The nanobody covered a compact patch on a copper-binding protein from an unclassified Phenylobacterium, where the end of a strand and its adjoining loop lay beside the start of a helix. The structures and outcomes described here were all computed, and none was measured.

Target sequence: MTRLSIAGLTAALMLAAGGAQAHHGWASYSDRESQVSGVVEDASLGQPHGLIRVKTAQGVWNVMLAPPAAIERSGLTLAAIPKGTQVTARGHKRLDGTLEIKTERLVVAGKTFDLYPQRD

Starting nanobody: QVQLVESGGGMVQPGGSLRLSCAASGFPVSKHIISWVRRAPGKGPEWVSYIGRSASFKDYADSVKGRFTISRDNAKNTLYLQMNSLKPEDTALYYCARLKDDDEDDTYDIWGQGTQVTVSS

The two are predicted to dock like this:
Amino acid sequence: MTRLSIAGLTAALMLAAGGAQAHHGWASYSDRESQVSGVVEDASLGQPHGLIRVKTAQGVWNVMLAPPAAIERSGLTLAAIPKGTQVTARGHKRLDGTLEIKTERLVVAGKTFDLYPQRD
Amino acid sequence: QVQLVESGGGMVQPGGSLRLSCAASGFPVSKHIISWVRRAPGKGPEWVSYIGRSASFKDYADSVKGRFTISRDNAKNTLYLQMNSLKPEDTALYYCARLKDDDEDDTYDIWGQGTQVTVSS
């Protein structure tokens, strides 16, 4: 979620809700770690967080990544995940049946990018 | 004490170009992720681009890819947004904002005042 400010804001007009609305942000996802493997169709490392669309036998999955600060810290770049790249996302699948996984670790070409190092 | 100040906005015709600047004071731009965010009349904020602590770590919204280029000059402590092939839908108040350093949150802790871009025939 992006906070909005009015022009000229320096301190007092921070609008809405850093941190509050998505306490941990994992409540809509399974407690069990799972994985999704497939081929990159499209990738963005933008805001509010990165997203890879991954083609699998089950369909195209939304592989949800971390916010930009965590992605940069992990070492993952767009250059590592062009269309056609085989990836494995390790994380927690959405509970409501949507083809979506919130990713703790992304594996590309044998290298693991740790997006949430404080999670086990 | 910490501040971001945007400049370089103005009125241009469709297809025109503008270069926005975001001058930072009180902190080094090279130690933060800084975004351009725009707010069109009657609409909420829309993320446009960011540049990371590494200048090579950057991305753009789909609506501006191929037309906008973000860059940074660390010696001047300033970011730039080169906007080419401008369209009426690019009309907005453009802000730069510093991303809070949080692995689970993408909120901003410092905003500039904004600079107006108007694309009108």

Residues were numbered sequentially along each chain, without an antibody numbering scheme. On the target, the strand and loop presented Leu45, Gly46, Gln47 and Pro48. Pro67 led into the helix, which began with nonpolar Pro68, Ala69, Ala70 and Ile71 and continued into charged Glu72 and Arg73. The binder spanned both regions, mainly with CDR2 and CDR3. Each variant was made from and compared with the template, the best design up to that point.

## Variant 1: R53W and D106Y

In the binder's CDR2, Arg53 formed a salt bridge with target Glu72, while Asp106 in CDR3 rested against target Pro48. R53W and D106Y made both aromatic. The variant came out far behind in the prediction and could not be placed reliably on the target. Either the lost charge pairing or the added bulk may have been responsible.

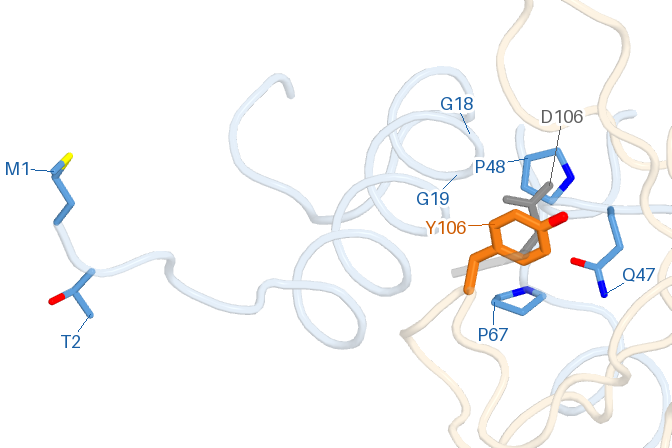
D106Y is shown with target residues including Gln47, Pro48 and Pro67, with the old side chain gray, the new one orange and the target blue. Dashes in these pictures mark polar contacts in a single prediction; a bond that most other predictions lack is treated as absent in the text.

## Variant 2: D59N

D59N replaced a CDR2 carboxylate with an amide of similar size. The aspartate had touched target Leu45 and hydrogen-bonded to the target's Ser44 and the backbone of Leu45 and Gly46. This variant was predicted to bind more tightly and became the template.

Binder Asn59 kept only the packing against target Leu45. Elsewhere, CDR3 reached target His24 and binder Arg53 bonded to the backbone of target Ala69, while binder Ser35 and Trp47 lost their hydrogen bonds to target Gln47. A neutral amide may have been easier than a charge to shield from water beside a leucine.

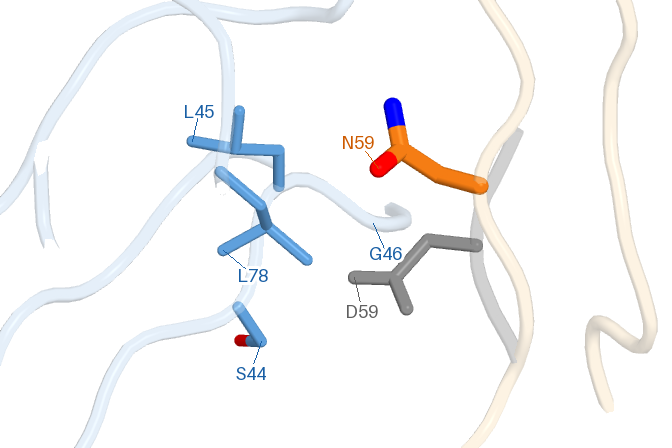
D59N is shown with target Ser44, Leu45, Gly46 and Leu78.

## Variant 3: Y50N

Binder Tyr50, in CDR2, lay across target Leu45, Gly46 and Pro68 and hydrogen-bonded to the leucine's backbone. With Y50N, predicted binding was much weaker, and no dependable complex emerged. Asparagine was probably too short to replace either the ring's broad contact or the hydroxyl's bond.

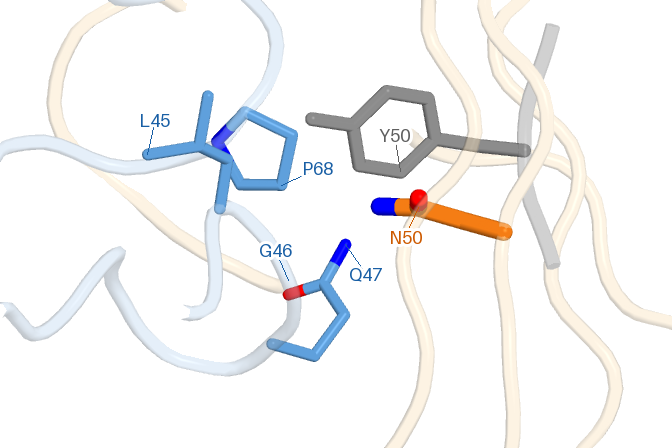
Y50N is shown with target Leu45, Gly46, Gln47 and Pro68.

## Variant 4: D105G and D106E

D105G and D106E changed neighbors in CDR3. Binder Asp105 had only grazed target His24 and Pro67. Binder Asp106 had contacted target His24, Pro48 and Pro67, hydrogen-bonding to the histidine and, through its backbone, to target Gln47. The pair came out ahead in the prediction, and both edits were carried forward.

The new glycine lightly brushed target Gln47, Pro67 and Pro68. The glutamate kept the backbone bond and the proline contacts but left the histidine, and binder Asp103 lost its salt bridge to target Arg73. Glycine may have eased the loop's turn and reduced its crowding of negative charges, although this variant could not separate the edits.

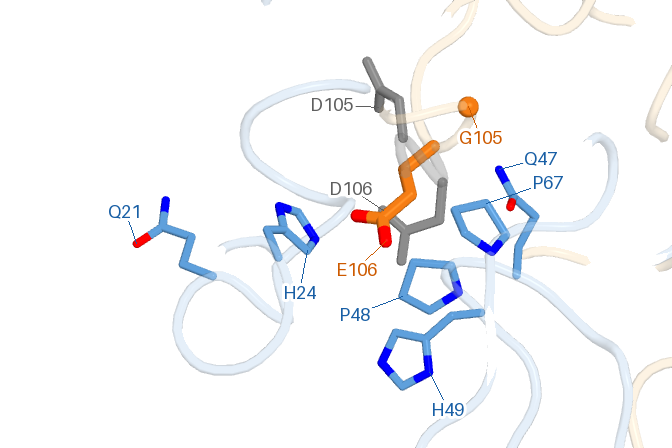
D105G and D106E are shown with target residues including His24, Gln47, Pro48 and Pro67.

## Variant 5: I33Y and D101M

I33Y enlarged a CDR1 isoleucine seated on target Pro68 and Ala69, and D101M replaced a CDR3 aspartate that had no consistent contact in this template. The prediction put the variant far behind, without a trustworthy binding arrangement. Tyrosine may have been too large for the start of the helix, though an effect of methionine on CDR3 was also possible.

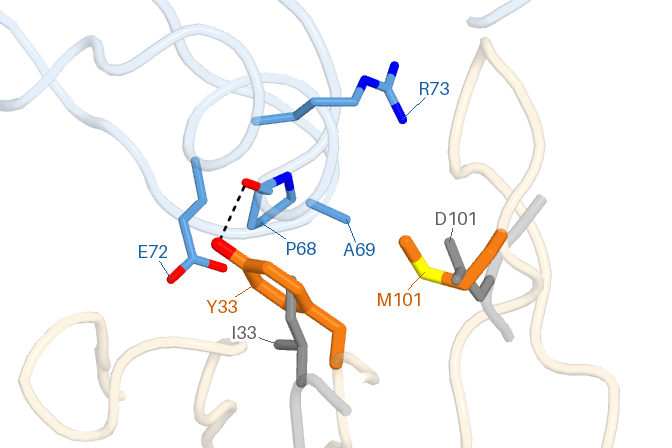
I33Y and D101M are shown with target Pro68, Ala69, Glu72 and Arg73.

## Variant 6: F57I and E104F

Binder Phe57, in CDR2, leaned on target Ile71 and Glu72, whereas Glu104 in CDR3 just reached target Pro67. F57I removed a ring and E104F introduced one. The variant was predicted to bind far more weakly, and its position on the target was uncertain. Losing a flat face against the helix and making a charged loop position hydrophobic were both plausible causes.

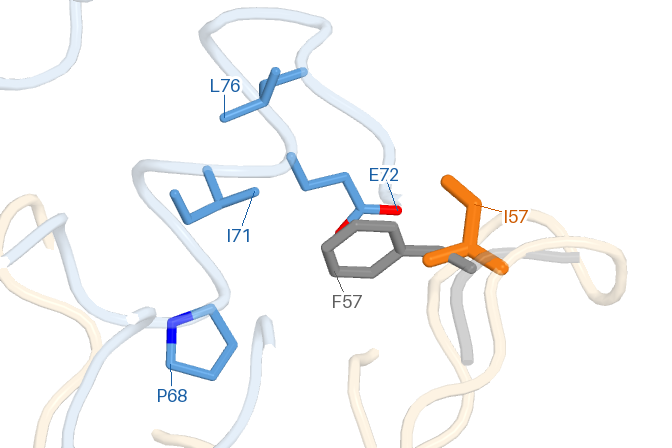
F57I is shown with target Pro68, Ile71, Glu72 and Leu76.

## Variant 7: R53Y and D101W

R53Y replaced the binder arginine that paired with target Glu72 but also sat near the like charge of target Arg73. D101W put tryptophan at a CDR3 position with no regular partner. Together they fell far behind in the prediction, leaving no reliable contacts to inspect. Any relief from repulsion may have been outweighed by the lost salt bridge or the bulky rings.

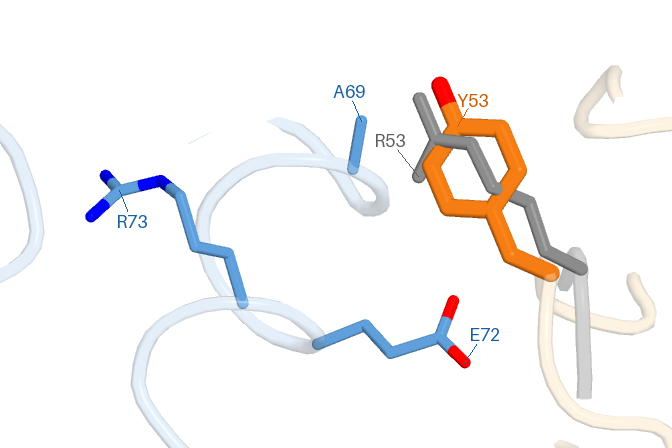
R53Y is shown with target Ala69, Glu72 and Arg73.

## Variant 8: G52N and S54Y

G52N and S54Y enlarged small CDR2 residues beside target Glu72, which the glycine skimmed and the serine held through a backbone hydrogen bond. Much weaker binding was predicted, with no settled placement. This turn may have needed to stay compact to present its backbone to the carboxylate, and either edit could have disturbed it.

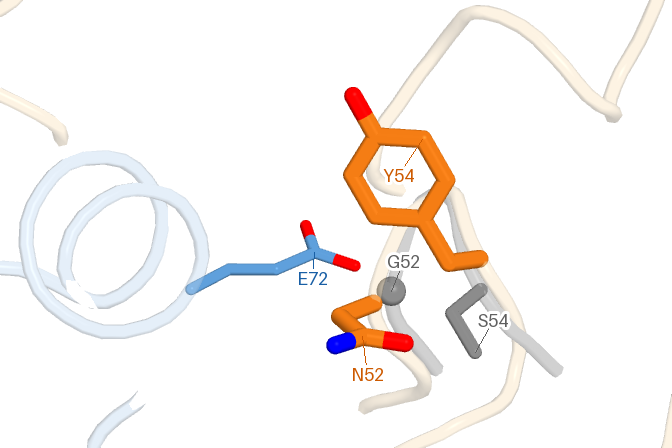
G52N and S54Y are shown with target Glu72, with the variant laid onto the template's pose.

## Variant 9: P28T

P28T exchanged a CDR1 proline that made no lasting contact with the target. The variant came out about level in the prediction, and the template was retained. Threonine likewise found no partner, which suggested some tolerance at this position outside the interface.

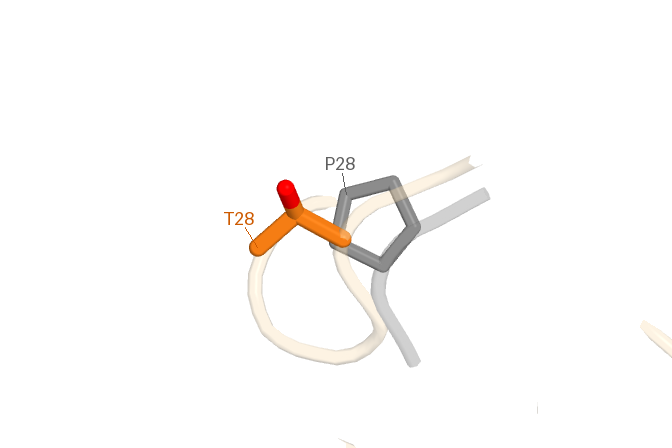
P28T is shown with no target residue close enough to be drawn.

## Variant 10: P28T and K100R

P28T was next combined with K100R, which preserved a positive charge in CDR3. Neither original residue consistently touched the target. Tighter binding was predicted, and both edits entered the template.

The new residues also made no persistent contact. However, binder Glu104 now rested on target Ala70, hydrogen-bonded to its backbone and formed a backbone-to-backbone bond with target Ala69. Binder Arg53 also no longer lay close to target Arg73. The first turn of a helix exposes backbone NH groups, which make good partners for a carboxylate or carbonyl. Because P28T alone had changed little, K100R probably helped by repositioning CDR3, either by itself or together with the threonine.

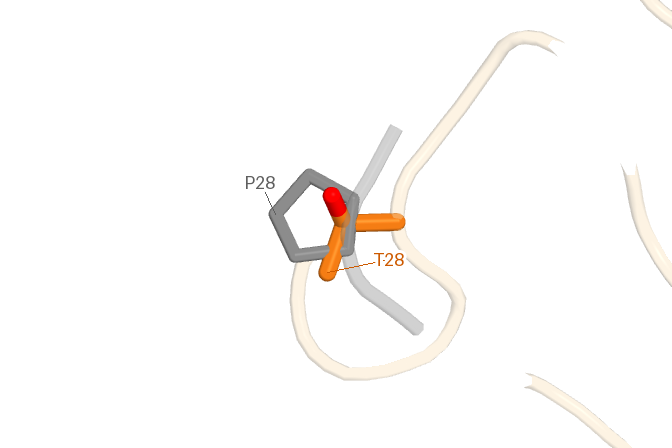
P28T is shown in this variant, with no target residue near enough to appear.

## Variant 11: G105V

In the new template, binder Gly105 made a backbone hydrogen bond to target Gln47. G105V gave it a branched side chain, and the variant came out far behind in the prediction. The binder shifted, valine made no stable contact, and binder Glu104 lost its hold on target Ala69 and Ala70. A new salt bridge between binder Asp101 and target Arg73 did not compensate. The loop probably relied on a backbone shape or close approach that valine could not manage.

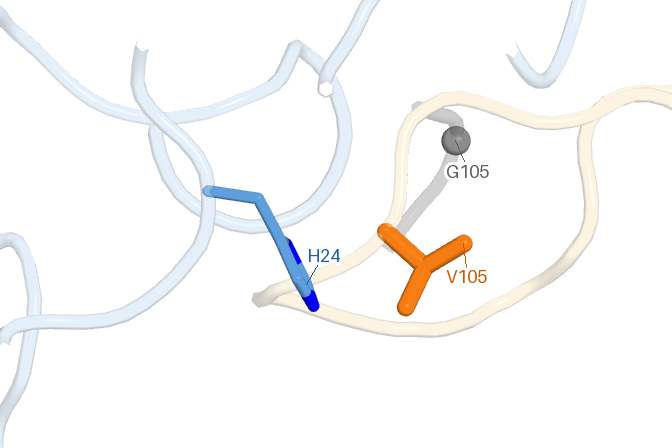
G105V is shown with target His24, with the template laid onto the new pose.

## Variant 12: E106L

Binder Glu106 lay against target Pro67 and bonded through its backbone to target Gln47. E106L made it hydrophobic, and the variant was predicted to bind much more weakly. Leucine touched target Pro48 as well as Pro67, but the backbone bond disappeared, and binder Glu104 left target Ala69 and Ala70 for His24. The extra nonpolar contact apparently came at the expense of the loop's hydrogen-bonding geometry.

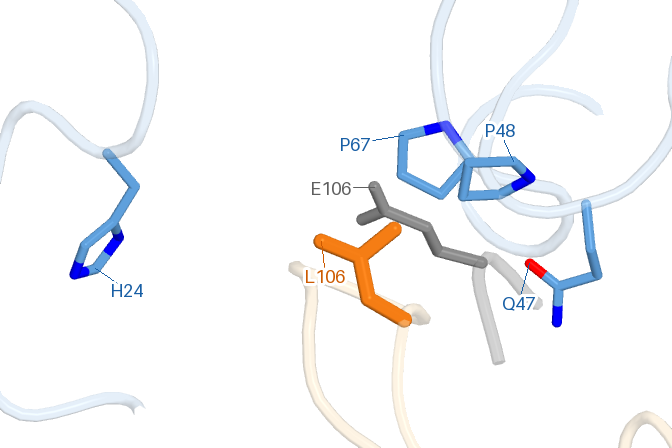
E106L is shown with target His24, Gln47, Pro48 and Pro67.

## Variant 13: S54D

S54D introduced a negative charge where binder Ser54 made its backbone bond to target Glu72. Predicted binding was essentially unchanged, and the edit was not adopted. Aspartate kept the same bond, so its side chain could presumably avoid the target's carboxylate while the main chain made the contact.

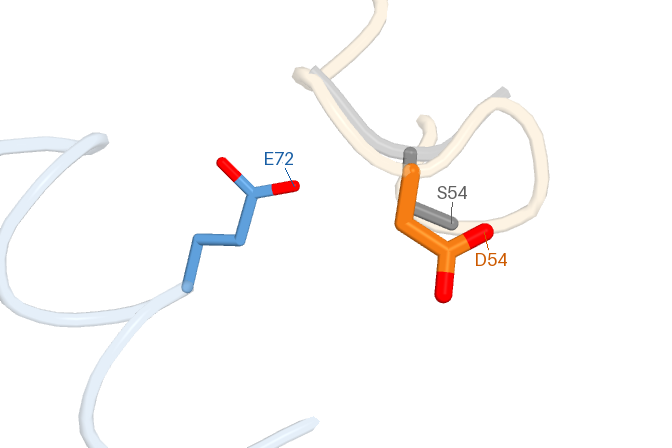
S54D is shown with target Glu72.

## Variant 14: R53E and L99F

R53E reversed the binder charge paired with target Glu72, and L99F enlarged a CDR3 leucine resting on target Pro68. In the prediction, this variant trailed far behind the template.

The glutamate kept its position's backbone bond but lost the salt bridge, while phenylalanine spread across target Gln47, Pro67 and Pro68. The binder moved, and its Glu104 let go of target Ala69 and Ala70. Charge repulsion, wedging by the larger ring, or both could have caused the shift.

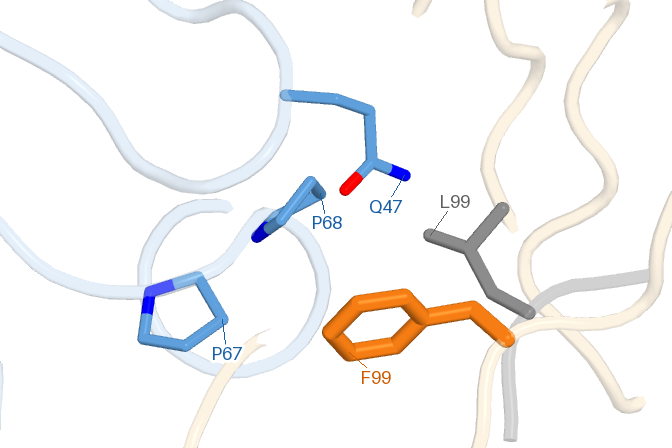
L99F is shown with target Gln47, Pro67 and Pro68.

## Variant 15: E106T

E106T substituted a short polar residue for the CDR3 glutamate that contacted target Gln47 and Pro67. The variant was predicted to bind more weakly, though the loss was smaller than with leucine. Threonine preserved both contacts and added target Pro48, and binder Asp103 gained a salt bridge to target Arg73. Yet binder Glu104 again parted from target Ala69 and Ala70. Glutamate at binder position 106 may therefore have helped to shape the surrounding loop.

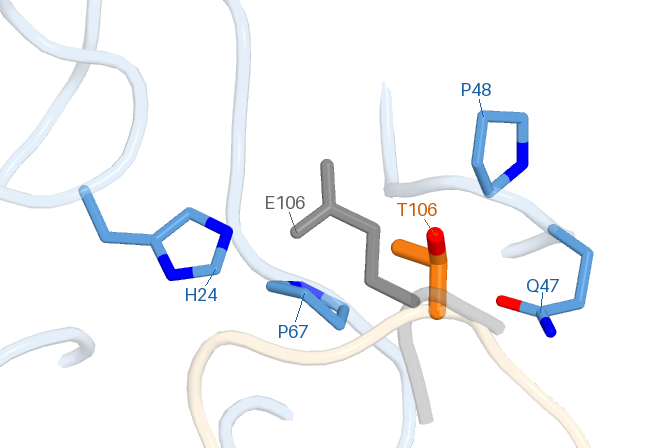
E106T is shown with target His24, Gln47, Pro48 and Pro67.

## Variant 16: N59L

Binder Asn59 touched target Leu45, and N59L replaced its amide with a nonpolar group. The result came out far behind in the prediction. The new leucine reached both Leu45 and Leu78 of the target, but binder Tyr50 lost its packing against target Leu45. Leucine may have disturbed the tyrosine's fit, although the contacts did not fully explain so large a loss.

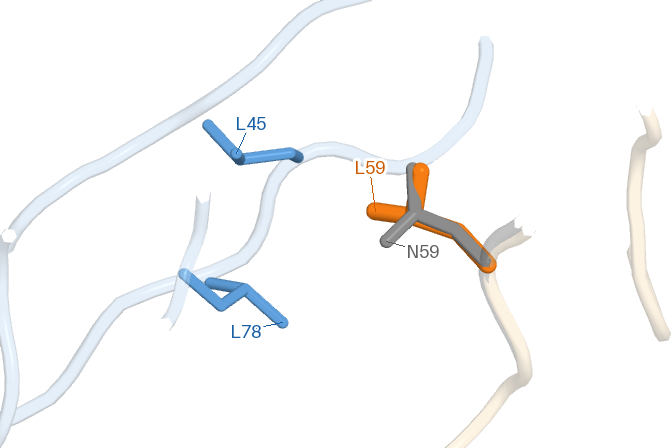
N59L is shown with target Leu45 and Leu78, with the template laid onto the new pose.

## Variant 17: G52I and E106S

G52I added bulk to the CDR2 glycine that grazed target Glu72, while E106S shortened the CDR3 glutamate beside target Gln47 and Pro67. Predicted binding was far weaker, and no credible complex was obtained. Isoleucine could have distorted the CDR2 turn, or serine could have loosened CDR3, so neither edit could be singled out.

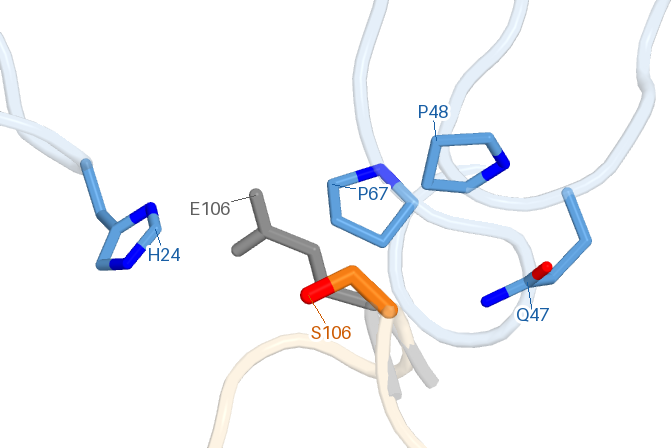
E106S is shown with target His24, Gln47, Pro48 and Pro67, with the variant laid onto the template's pose.

## Variant 18: G105D

G105D restored the starting aspartate in place of the binder glycine whose backbone bonded to target Gln47. The prediction placed this variant far behind. The binder shifted, the aspartate only brushed target Pro67, and binder Glu104 lost its contacts with target Ala69 and Ala70. This reversal isolated the value of glycine in the template. Since a charged and a nonpolar replacement behaved alike, the likely requirement was glycine's small size or backbone freedom.

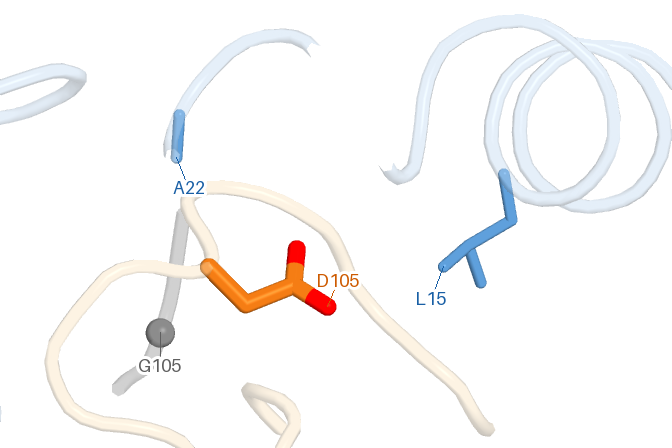
G105D is shown with target Leu15 and Ala22, with the template laid onto the new pose.

## The resulting design

Variant 10 was the best design overall. It carried P28T, D59N, K100R, D105G and D106E, had a confidently modelled interface, and was predicted to bind far more tightly than the starting nanobody.

Final sequence: QVQLVESGGGMVQPGGSLRLSCAASGFTVSKHIISWVRRAPGKGPEWVSYIGRSASFKNYADSVKGRFTISRDNAKNTLYLQMNSLKPEDTALYYCARLRDDDEGETYDIWGQGTQVTVSS

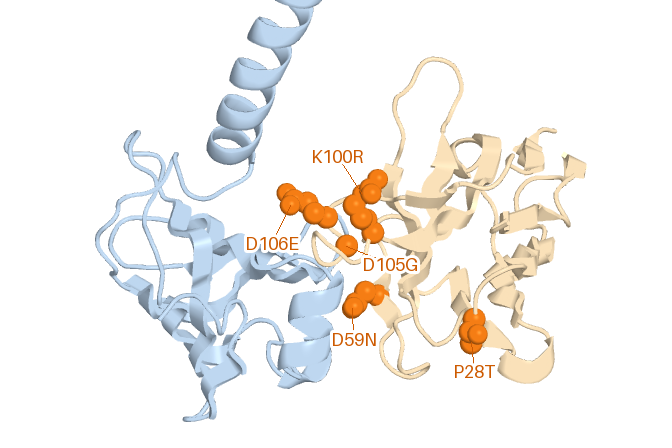
The whole final complex is shown with the target pale blue, the binder pale orange and the side chains that differ from the start as orange spheres.

Along the target's strand and loop, the predictions favored a binder with aromatic cover and neutral polar groups. Binder Tyr50 spanned target Leu45, Gly46 and Pro68, while binder Trp47 and Tyr108, neither of which was varied, lay against target Gln47. At binder position 59, asparagine was preferred to both aspartate and leucine.

On the helix, the favored design placed hydrophobic binder residues Ile33 and Leu99 against target Pro68, and binder Phe57 against target Ile71. A compact CDR2 turn with Gly52 and Arg53 met target Glu72, and binder position 54 accepted serine or aspartate. The other preferences on the helix were less certain, because those positions were edited only in pairs.

In CDR3, the predictions favored Gly105 and Glu106, whose backbones bonded to target Gln47, probably with indirect support from binder Arg100. In this arrangement, binder Glu104 held the start of the helix and formed a salt bridge with target Arg73. The changes to avoid, on this computed evidence, were shortening binder Tyr50, adding a side chain at position 105, and gaining local hydrophobic contact at the cost of the loop's backbone hydrogen bonds.